# Reading a nanobody interface, one round at a time

The target is a cation:proton antiporter regulatory subunit from Paenibacillaceae, possibly a single domain of it.

Target sequence: MEIKVGESSHARGKTIANLQLWQQTGATIIALRRGTEISISPGPHVILREDDILVVVGDEQVQRRTDLFINQAAET

The binder is a 120-residue nanobody, numbered sequentially along its chain.

Starting sequence: QVQLQESGGGLVQAGGSLRLSCAASGSTSRIIYMGWYRQAPGKEREFVAGIQRDGGTHYADSVKGRFTISRDNDTVYLQMNSLKPEDTAVYYCAAYALDEENPLSVTQYWGQGTQVTVSS

Modelled complex:
């Protein structure tokens, strides 16, 4: 499943580690696509940006939770 | 293109063990992640375990401590110990590979599935 980090996403500016995706949704990030590049097994220090595409693995419930989690708007 | 062939399923009594194998062939150098899913009759398919190219592993909570995923080149194994009747399902191998035509995209491939039946 591919999930885009949207313009208003709270995930912007967080590292993969700080997002805590596994604990929040149970999803595993296996790749990150940024523009014309793709990073395999991106490290925990990688900072997410707008328009990044996260490739995630999980069952259907995990995928739904992850999409909702990533696409939550940033808090003010 | 990637082809996956599972083997090692069967009938086993509760408390027993099975080892599943999944051999990948074809364009296997593009595989970045392999794993196992399972589906019991009338239930949604669920993630069981996965392994990254660098060796990182992940397990569903329901199997952690009982199942071990490992990889030898293009073959992935699932060692299933302390099996329970609720582990009864068709087990599917999945591979995630960079697409041949669009190498910035990841494509998922599935095996045909292998039945695991755990009797009480």
């Amino acid at each position: 499943m591919e999930i885009k980090v949207g313009e208003s996403s709270h995930a912007r500016g967080k590292t993969i580690a700080n997002l805590q995706l596994w604990q929040q949704t149970g999803a595993t990030i296996i790749a990150l696509r940024r523009g014309t590049e793709i990073s395999i097994s991106p490290g925990p220090h990688v900072i997410l940006r707008e328009d990044d595409i996260l490739v995630v693995v999980g069952d259907e419930q995990v995928q739904r939770r992850t999409d909702l989690f990533i696409n939550q708007a940033a808090e003010t | 293109q990637v082809q996956l062939q599972e083997s090692g399923g069967g009938l086993v009594q509760a408390g027993g063990s099975l080892r599943l194998s999944c051999a990948a062939s074809g364009s296997t150098s593009r595989i970045i992640y392999m794993g196992w899913y399972r589906q019991a009759p009338g239930k949604e398919r669920e993630f069981v375990a996965g392994i990254q190219r660098d060796g990182g592993t992940h397990y569903a909570d329901s199997v952690k401590g009982r199942f071990t995923i490992s990889r030898d080149n293009d073959t992935v194994y699932l060692q299933m110990n302390s099996l329970k009747p609720e582990d009864t399902a068709v087990y599917y191998c999945a591979a995630y590979a960079l697409d041949e035509e669009n190498p910035l995209s990841v494509t998922q491939y599935w095996g045909q599935g292998t039945q695991v039946t755990v009797s009480s």

The site centers on hydrophobic strand residues of the target, including Ile30, Ile38, Ile40, Val55 and Val57, with Trp22 and Arg33 also taking part. All structures and binding changes here are computed, not measured. Each round mutates the binder and compares it with the reference, the best design so far.

## Round 1

What happens to binding with Y96I, L104V and V106P?

Prediction: It gets much weaker, and the starting design remains the reference.

These CDR3 positions originally cover much of the target's site: position 96 lies against Ile30 and Val57, 104 against Arg33 and Thr36 to Ile38, and 106 against Val55. The variant has no reliable pose. Smaller side chains and a backbone-restricting proline could each contribute.

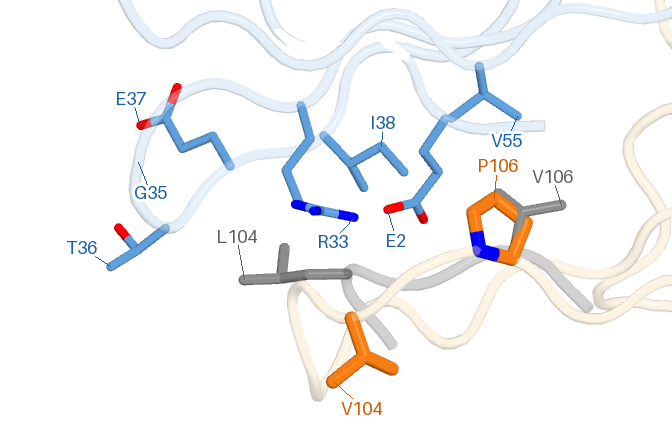
L104V and V106P, overlaid on the earlier pose near target Arg33, Ile38 and Val55, with old side chains gray, new ones orange and target residues blue. These views use one predicted model apiece and draw its polar contacts as dashes; the text goes by what most predictions agree on, which may be fewer bonds.

## Round 2

Does S105Y give a firmer hold on the target?

Prediction: Yes, firmer. This becomes the reference.

In CDR3, Ser105 only grazes the target's Glu2 and Arg33, whereas tyrosine rests against Arg33. An aromatic ring plausibly suits arginine's long chain and flat, charged tip. The binder's framework Phe47 also gains contact with target Trp22 and a backbone hydrogen bond to Asp59.

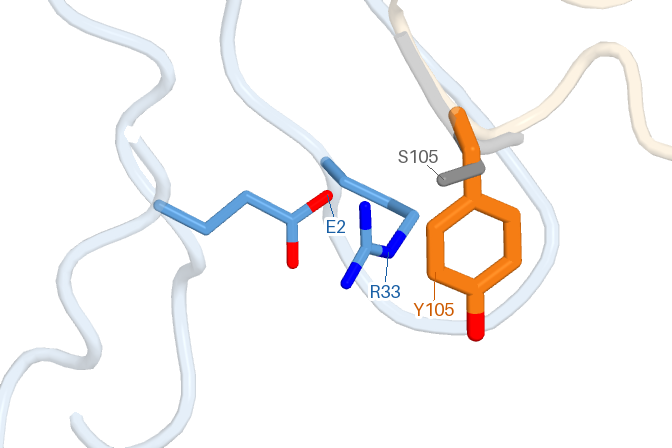
S105Y beside target Glu2 and Arg33.

## Round 3

Is Y33F likely to strengthen binding?

Prediction: No, it is probably neutral, so the reference keeps tyrosine.

Either ring at this CDR1 position meets the target's Ile30 and Val57, suggesting that the hydroxyl is dispensable. The binder's Phe47 and His58 lose contact with target Trp22, at no apparent net cost.

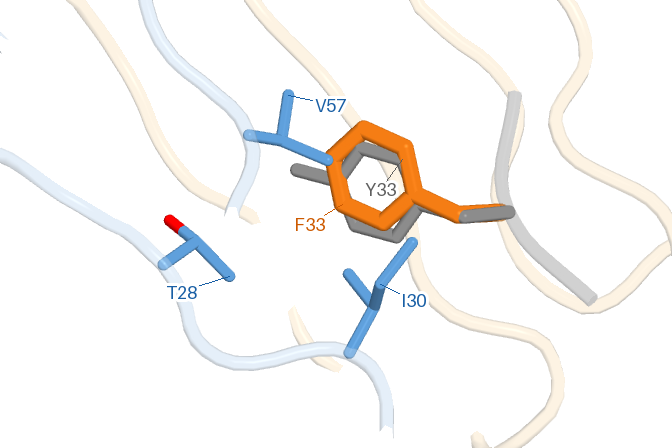
Y33F with target Thr28, Ile30 and Val57.

## Round 4

How does binding respond to I32Q, Y33W, Y59L and L98T?

Prediction: It weakens sharply, and the set is dropped.

In the reference, binder Ile32 covers target Ile30 and Ile40, Leu98 shares Ile40, and Tyr33 meets Ile30 and Val57. Binder Tyr59 just brushes target Trp22. No dependable pose emerges, perhaps because polar glutamine and threonine suit this oily patch poorly, or because tryptophan crowds it.

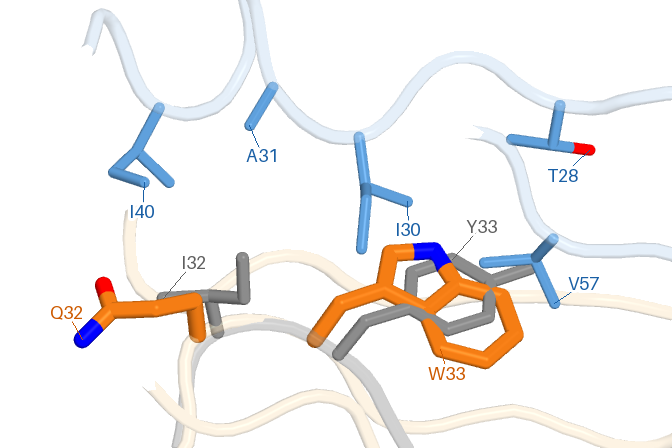
Y33W and I32Q near target Ile30, Ile40 and Val57.

## Round 5

With Q52H, R53S, D54E and Y59V in CDR2, does the binder hold on more firmly?

Prediction: Yes, it does. All four mutations enter the reference.

Binder Gln52 hydrogen-bonds to the backbone of target Ile29; histidine instead leans on Ile30 and hydrogen-bonds to Ser41. The longer Glu54 turns a glancing contact with that serine into a hydrogen bond. Position 53 loses its faint touch on target Ile40, and 59 still only skims Trp22. The bonds to Ser41 may explain the gain, but no mutation is isolated.

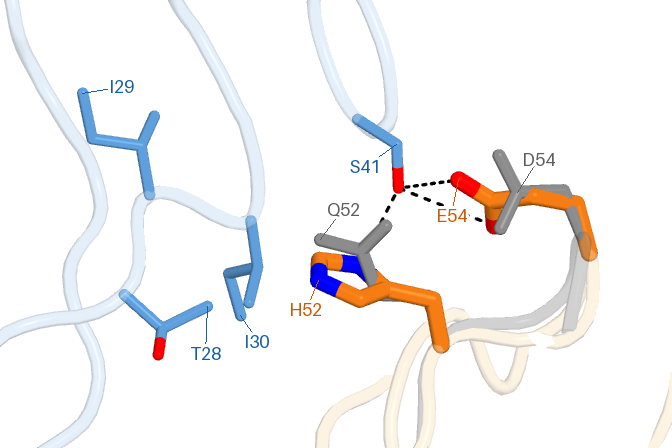
Q52H and D54E near target Ile29, Ile30 and Ser41.

## Round 6

Are Y33W, L98W and Y105S likely to strengthen binding?

Prediction: No, they probably weaken it greatly. The reference stands.

Bulky tryptophans replace the binder residues lying against target Thr28, Ile30, Val57 and Ile40, while serine removes the ring favored beside Arg33. The variant cannot be placed with confidence; crowding and lost packing are both plausible causes.

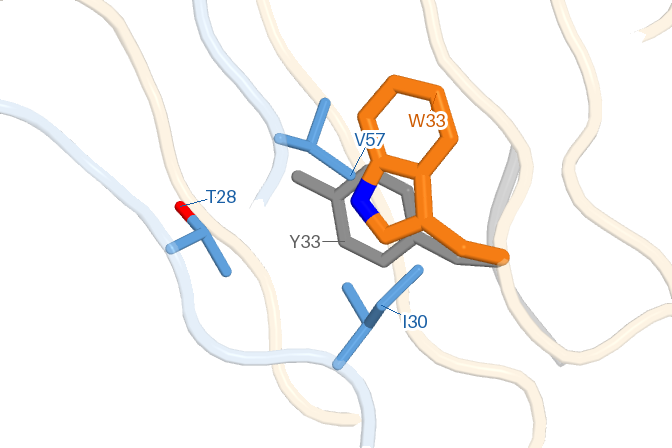
Y33W against target Thr28, Ile30 and Val57.

## Round 7

What becomes of binding with I32T, H58S, L98I and V106L?

Prediction: It falls steeply, and none of these is kept.

Threonine brings polarity to the target's Ile30 and Ile40, and serine removes the ring that meets Trp22 and Thr28. The other mutations reshape hydrophobic side chains facing target Ile40 and Val55. With the pose uncertain, their effects cannot be separated.

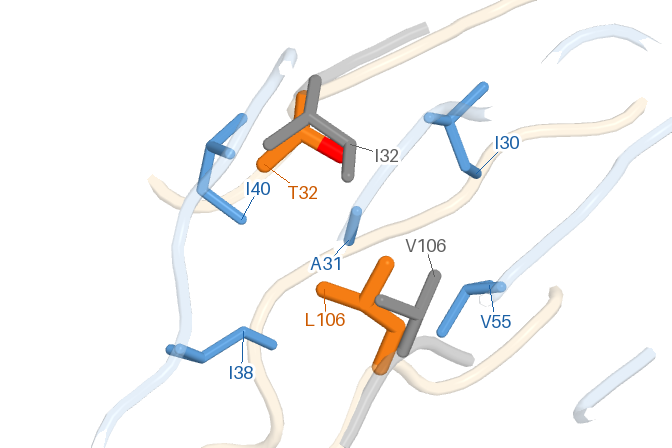
V106L and I32T near target Ile30, Ile40 and Val55.

## Round 8

Does V106W tighten the binder's grip?

Prediction: No, the grip is far looser. Valine stays.

Binder Val106 sits against target Val55, and this mutation alone leaves no credible pose. The space probably fits a compact hydrophobic group and cannot take tryptophan's double ring.

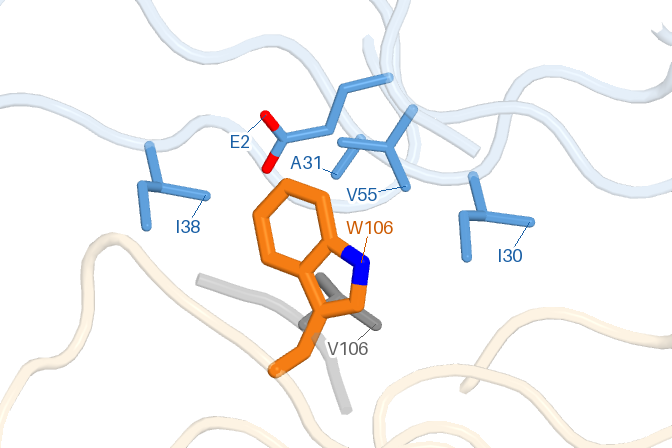
V106W near target Ile30, Ile38 and Val55.

## Round 9

Are H52A, H58Y and L104V likely to improve binding?

Prediction: No, a large loss is likely. The reference is unchanged.

Binder Ala52 gives up histidine's contacts with target Ile30 and Ser41, and Tyr58 keeps Thr28 but loses Trp22. The binder's Phe47 also leaves target Trp22 and Val57, and Tyr33 leaves Thr28. Binder Val104 preserves its backbone hydrogen bond and packing, even adding side contact with target Arg33, while Leu98 picks up Ile38. This points tentatively toward the CDR2 mutations.

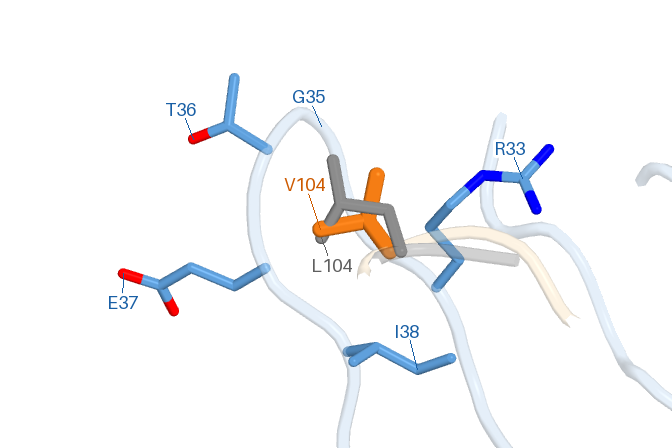
L104V beside target Arg33, Thr36, Glu37 and Ile38.

## Round 10

What happens to binding with I32P, Y96F, L98F and L104I?

Prediction: It becomes much weaker, so the set is discarded.

The reference uses these positions to cover the target's Ile30, Ile38, Ile40 and Val57. All the replacements are hydrophobic, yet no trustworthy pose results. Shape may matter as much as oiliness, and proline could distort CDR1.

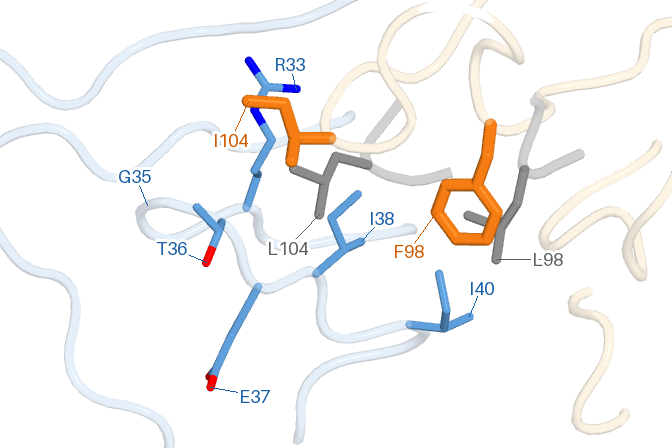
L104I and L98F near target Arg33, Ile38 and Ile40.

## Round 11

Does Y96R let the binder hold on more firmly?

Prediction: No, far less firmly. Tyrosine is retained.

Binder Tyr96 lies across target Ile30 and Val57. With arginine, the pose is unresolved, probably because a flexible, charged side chain is a poor substitute for a ring on this nonpolar surface.

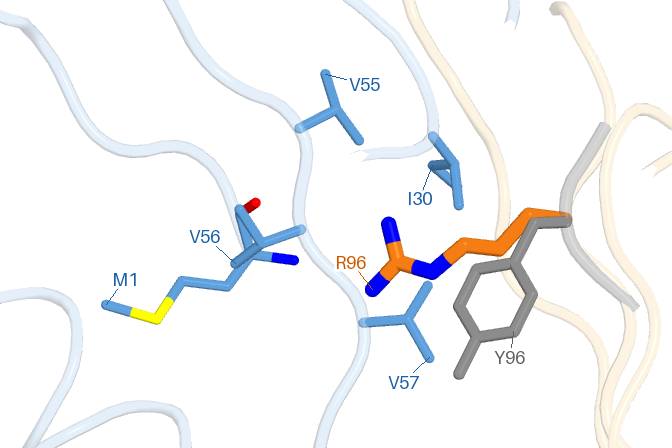
Y96R, overlaid on the earlier pose near target Ile30, Val55 and Val57.

## Round 12

Is Y96L likely to strengthen binding?

Prediction: No, it probably weakens it severely. The reference holds.

Leucine offers the target's Ile30 and Val57 an uncharged partner, but again gives no convincing pose. Charge therefore seems not to be the whole story: the position may need tyrosine's reach, flat face or hydroxyl.

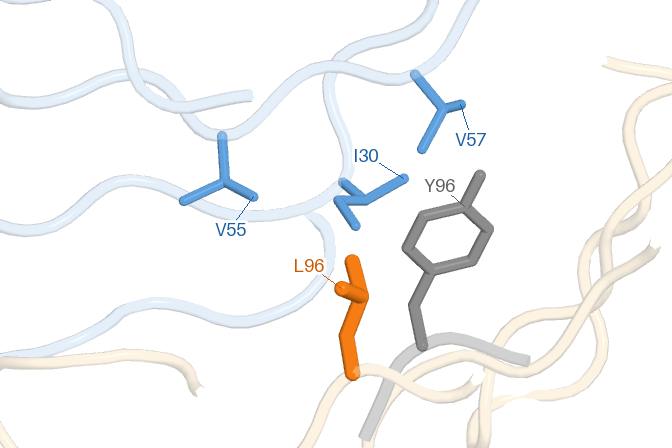
Y96L with target Ile30, Val55 and Val57.

## Round 13

How does binding change with I32P, H52T, L104P and Y105I?

Prediction: It drops sharply, and nothing carries forward.

Binder Leu104 makes a backbone hydrogen bond to target Arg33, which proline, lacking an amide hydrogen, could disrupt. The set also removes the rings beside target Ile30 and Arg33 and puts proline in CDR1. No pose is reliable enough to tell these apart.

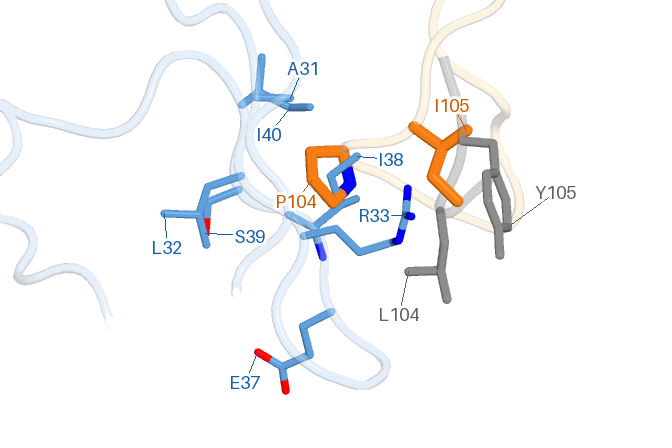
L104P and Y105I, overlaid on the earlier pose near target Arg33, Glu37 and Ile38.

## Round 14

Does P103R produce a firmer hold?

Prediction: No, about as firm as before. Proline remains in the reference.

Both side chains at this CDR3 position merely graze target Ile38, which may explain why so different a residue is tolerated. Binder His58 gains a hydrogen bond to target Thr28 without evident benefit.

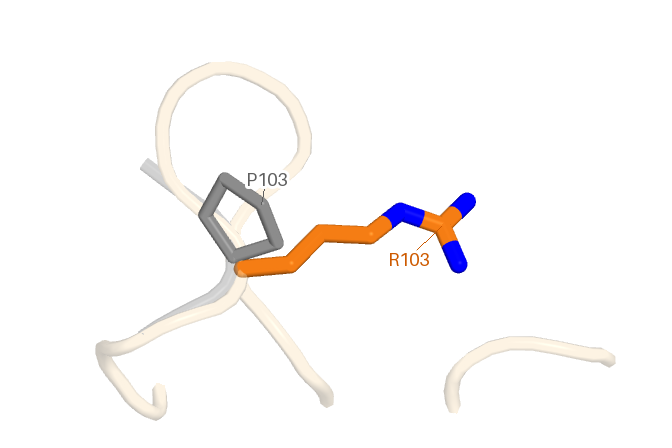
P103R, with no target residue close enough to be drawn.

## Round 15

Are Y33F, H58K and Q108L likely to strengthen binding?

Prediction: Yes, likely. All three join the reference.

Binder Phe33 keeps target Ile30 and Val57 but loses Thr28. Lys58 meets target Trp22 and Thr28, as histidine does, and position 108 has no lasting target contact either way. Lysine can pair well with an aromatic face, but the contacts do not explain the gain. Y33F alone is neutral on the earlier reference in round 3.

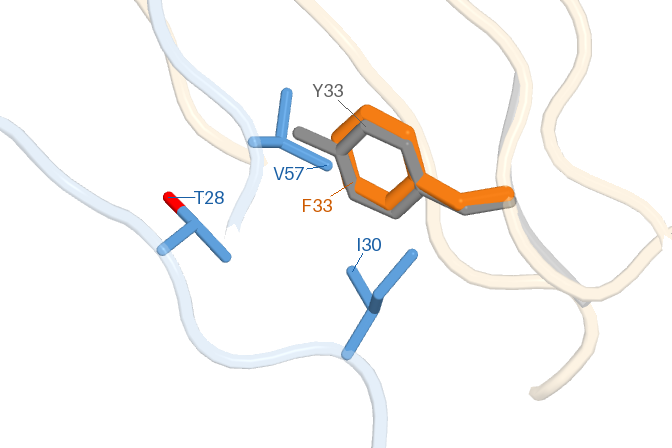
Y33F near target Thr28, Ile30 and Val57.

## Round 16

What happens to binding with Y96F, Y105D and V106Q?

Prediction: It gets far weaker, leaving the reference in place.

Position 96 loses its hydroxyl near target Ile30 and Val57, aspartate replaces the ring on Arg33, and polar glutamine takes the spot facing Val55. The pose is uncertain. Any attraction between aspartate and arginine seems insufficient to rescue this combination.

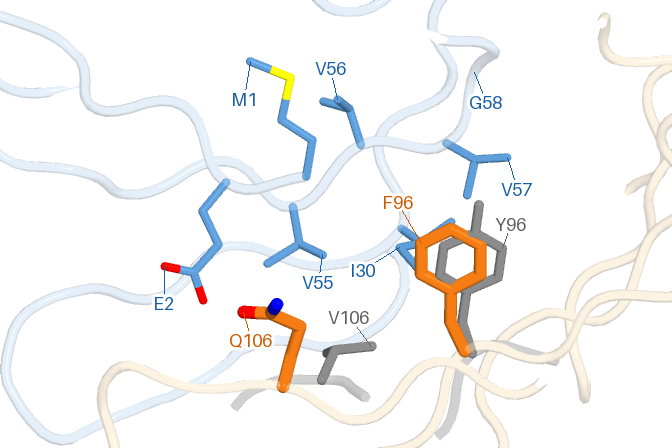
Y96F and V106Q, overlaid on the earlier pose near target Ile30, Val55 and Val57.

## Round 17

With F33Y, Y96F and L98V, is the target held more firmly?

Prediction: No, much less firmly. These are set aside.

Both rings at 33 and 96 normally meet target Ile30 and Val57, while Leu98 reaches Ile40. The variant finds no well-defined pose. Earlier references tolerate Tyr33, so the lost hydroxyl at 96 or the shorter side chain at 98 is more suspect.

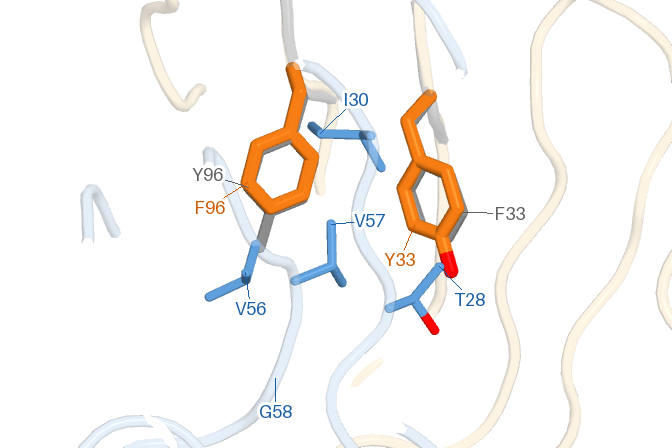
Y96F and F33Y, overlaid on the earlier pose near target Ile30 and Val57.

## Round 18

Are I32V, Y96N and L104I likely to improve binding?

Prediction: No, they probably weaken it greatly. The reference is kept.

Valine shortens the side chain facing target Ile30 and Ile40, and isoleucine shifts the branching beside Ile38. Small, polar asparagine removes the ring over target Ile30 and Val57. No secure pose appears, consistent with rounds 11 and 12, though the other mutations may contribute.

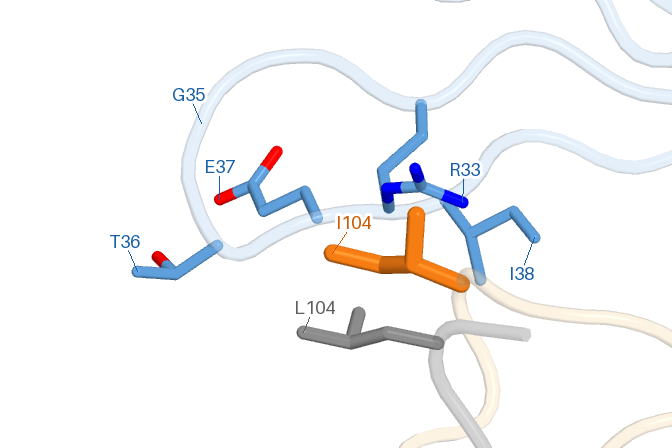
L104I, overlaid on the earlier pose near target Arg33, Glu37 and Ile38.

## The final design

The best design comes from round 15 and carries Y33F, Q52H, R53S, D54E, H58K, Y59V, S105Y and Q108L. It is predicted to bind far better than the start, with moderate confidence in the modelled interface.

Final sequence: QVQLQESGGGLVQAGGSLRLSCAASGSTSRIIFMGWYRQAPGKEREFVAGIHSEGGTKVADSVKGRFTISRDNDTVYLQMNSLKPEDTAVYYCAAYALDEENPLYVTLYWGQGTQVTVSS

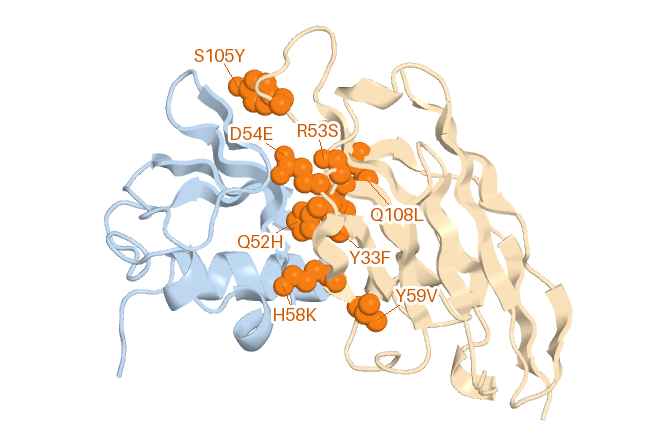
The final complex, with the target pale blue, the binder pale orange and side chains that differ from the start as orange spheres.

## What this target wants

The predictions favor closely fitted hydrophobic cover for the target's strands. On the binder, that means tyrosine at 96 and phenylalanine or tyrosine at 33 over target Ile30 and Val57, and compact valine at 106 against Val55. Binder Ile32, Leu98 and Leu104 cover the target's isoleucines, with 104 also bonding through its backbone to Arg33, though these three are only ever mutated in combinations.

Around this core, the predictions favor binder Tyr105 against target Arg33 and, as parts of larger sets, His52 and Glu54 toward Ser41 and Lys58 beside Trp22. The binder's framework Tyr37 and Phe47 add contacts around target Gly58 and Asp59.

They disfavor arginine or leucine at binder position 96 and tryptophan at 106. Less directly, they argue against prolines, polar groups or extra bulk at the hydrophobic contact positions.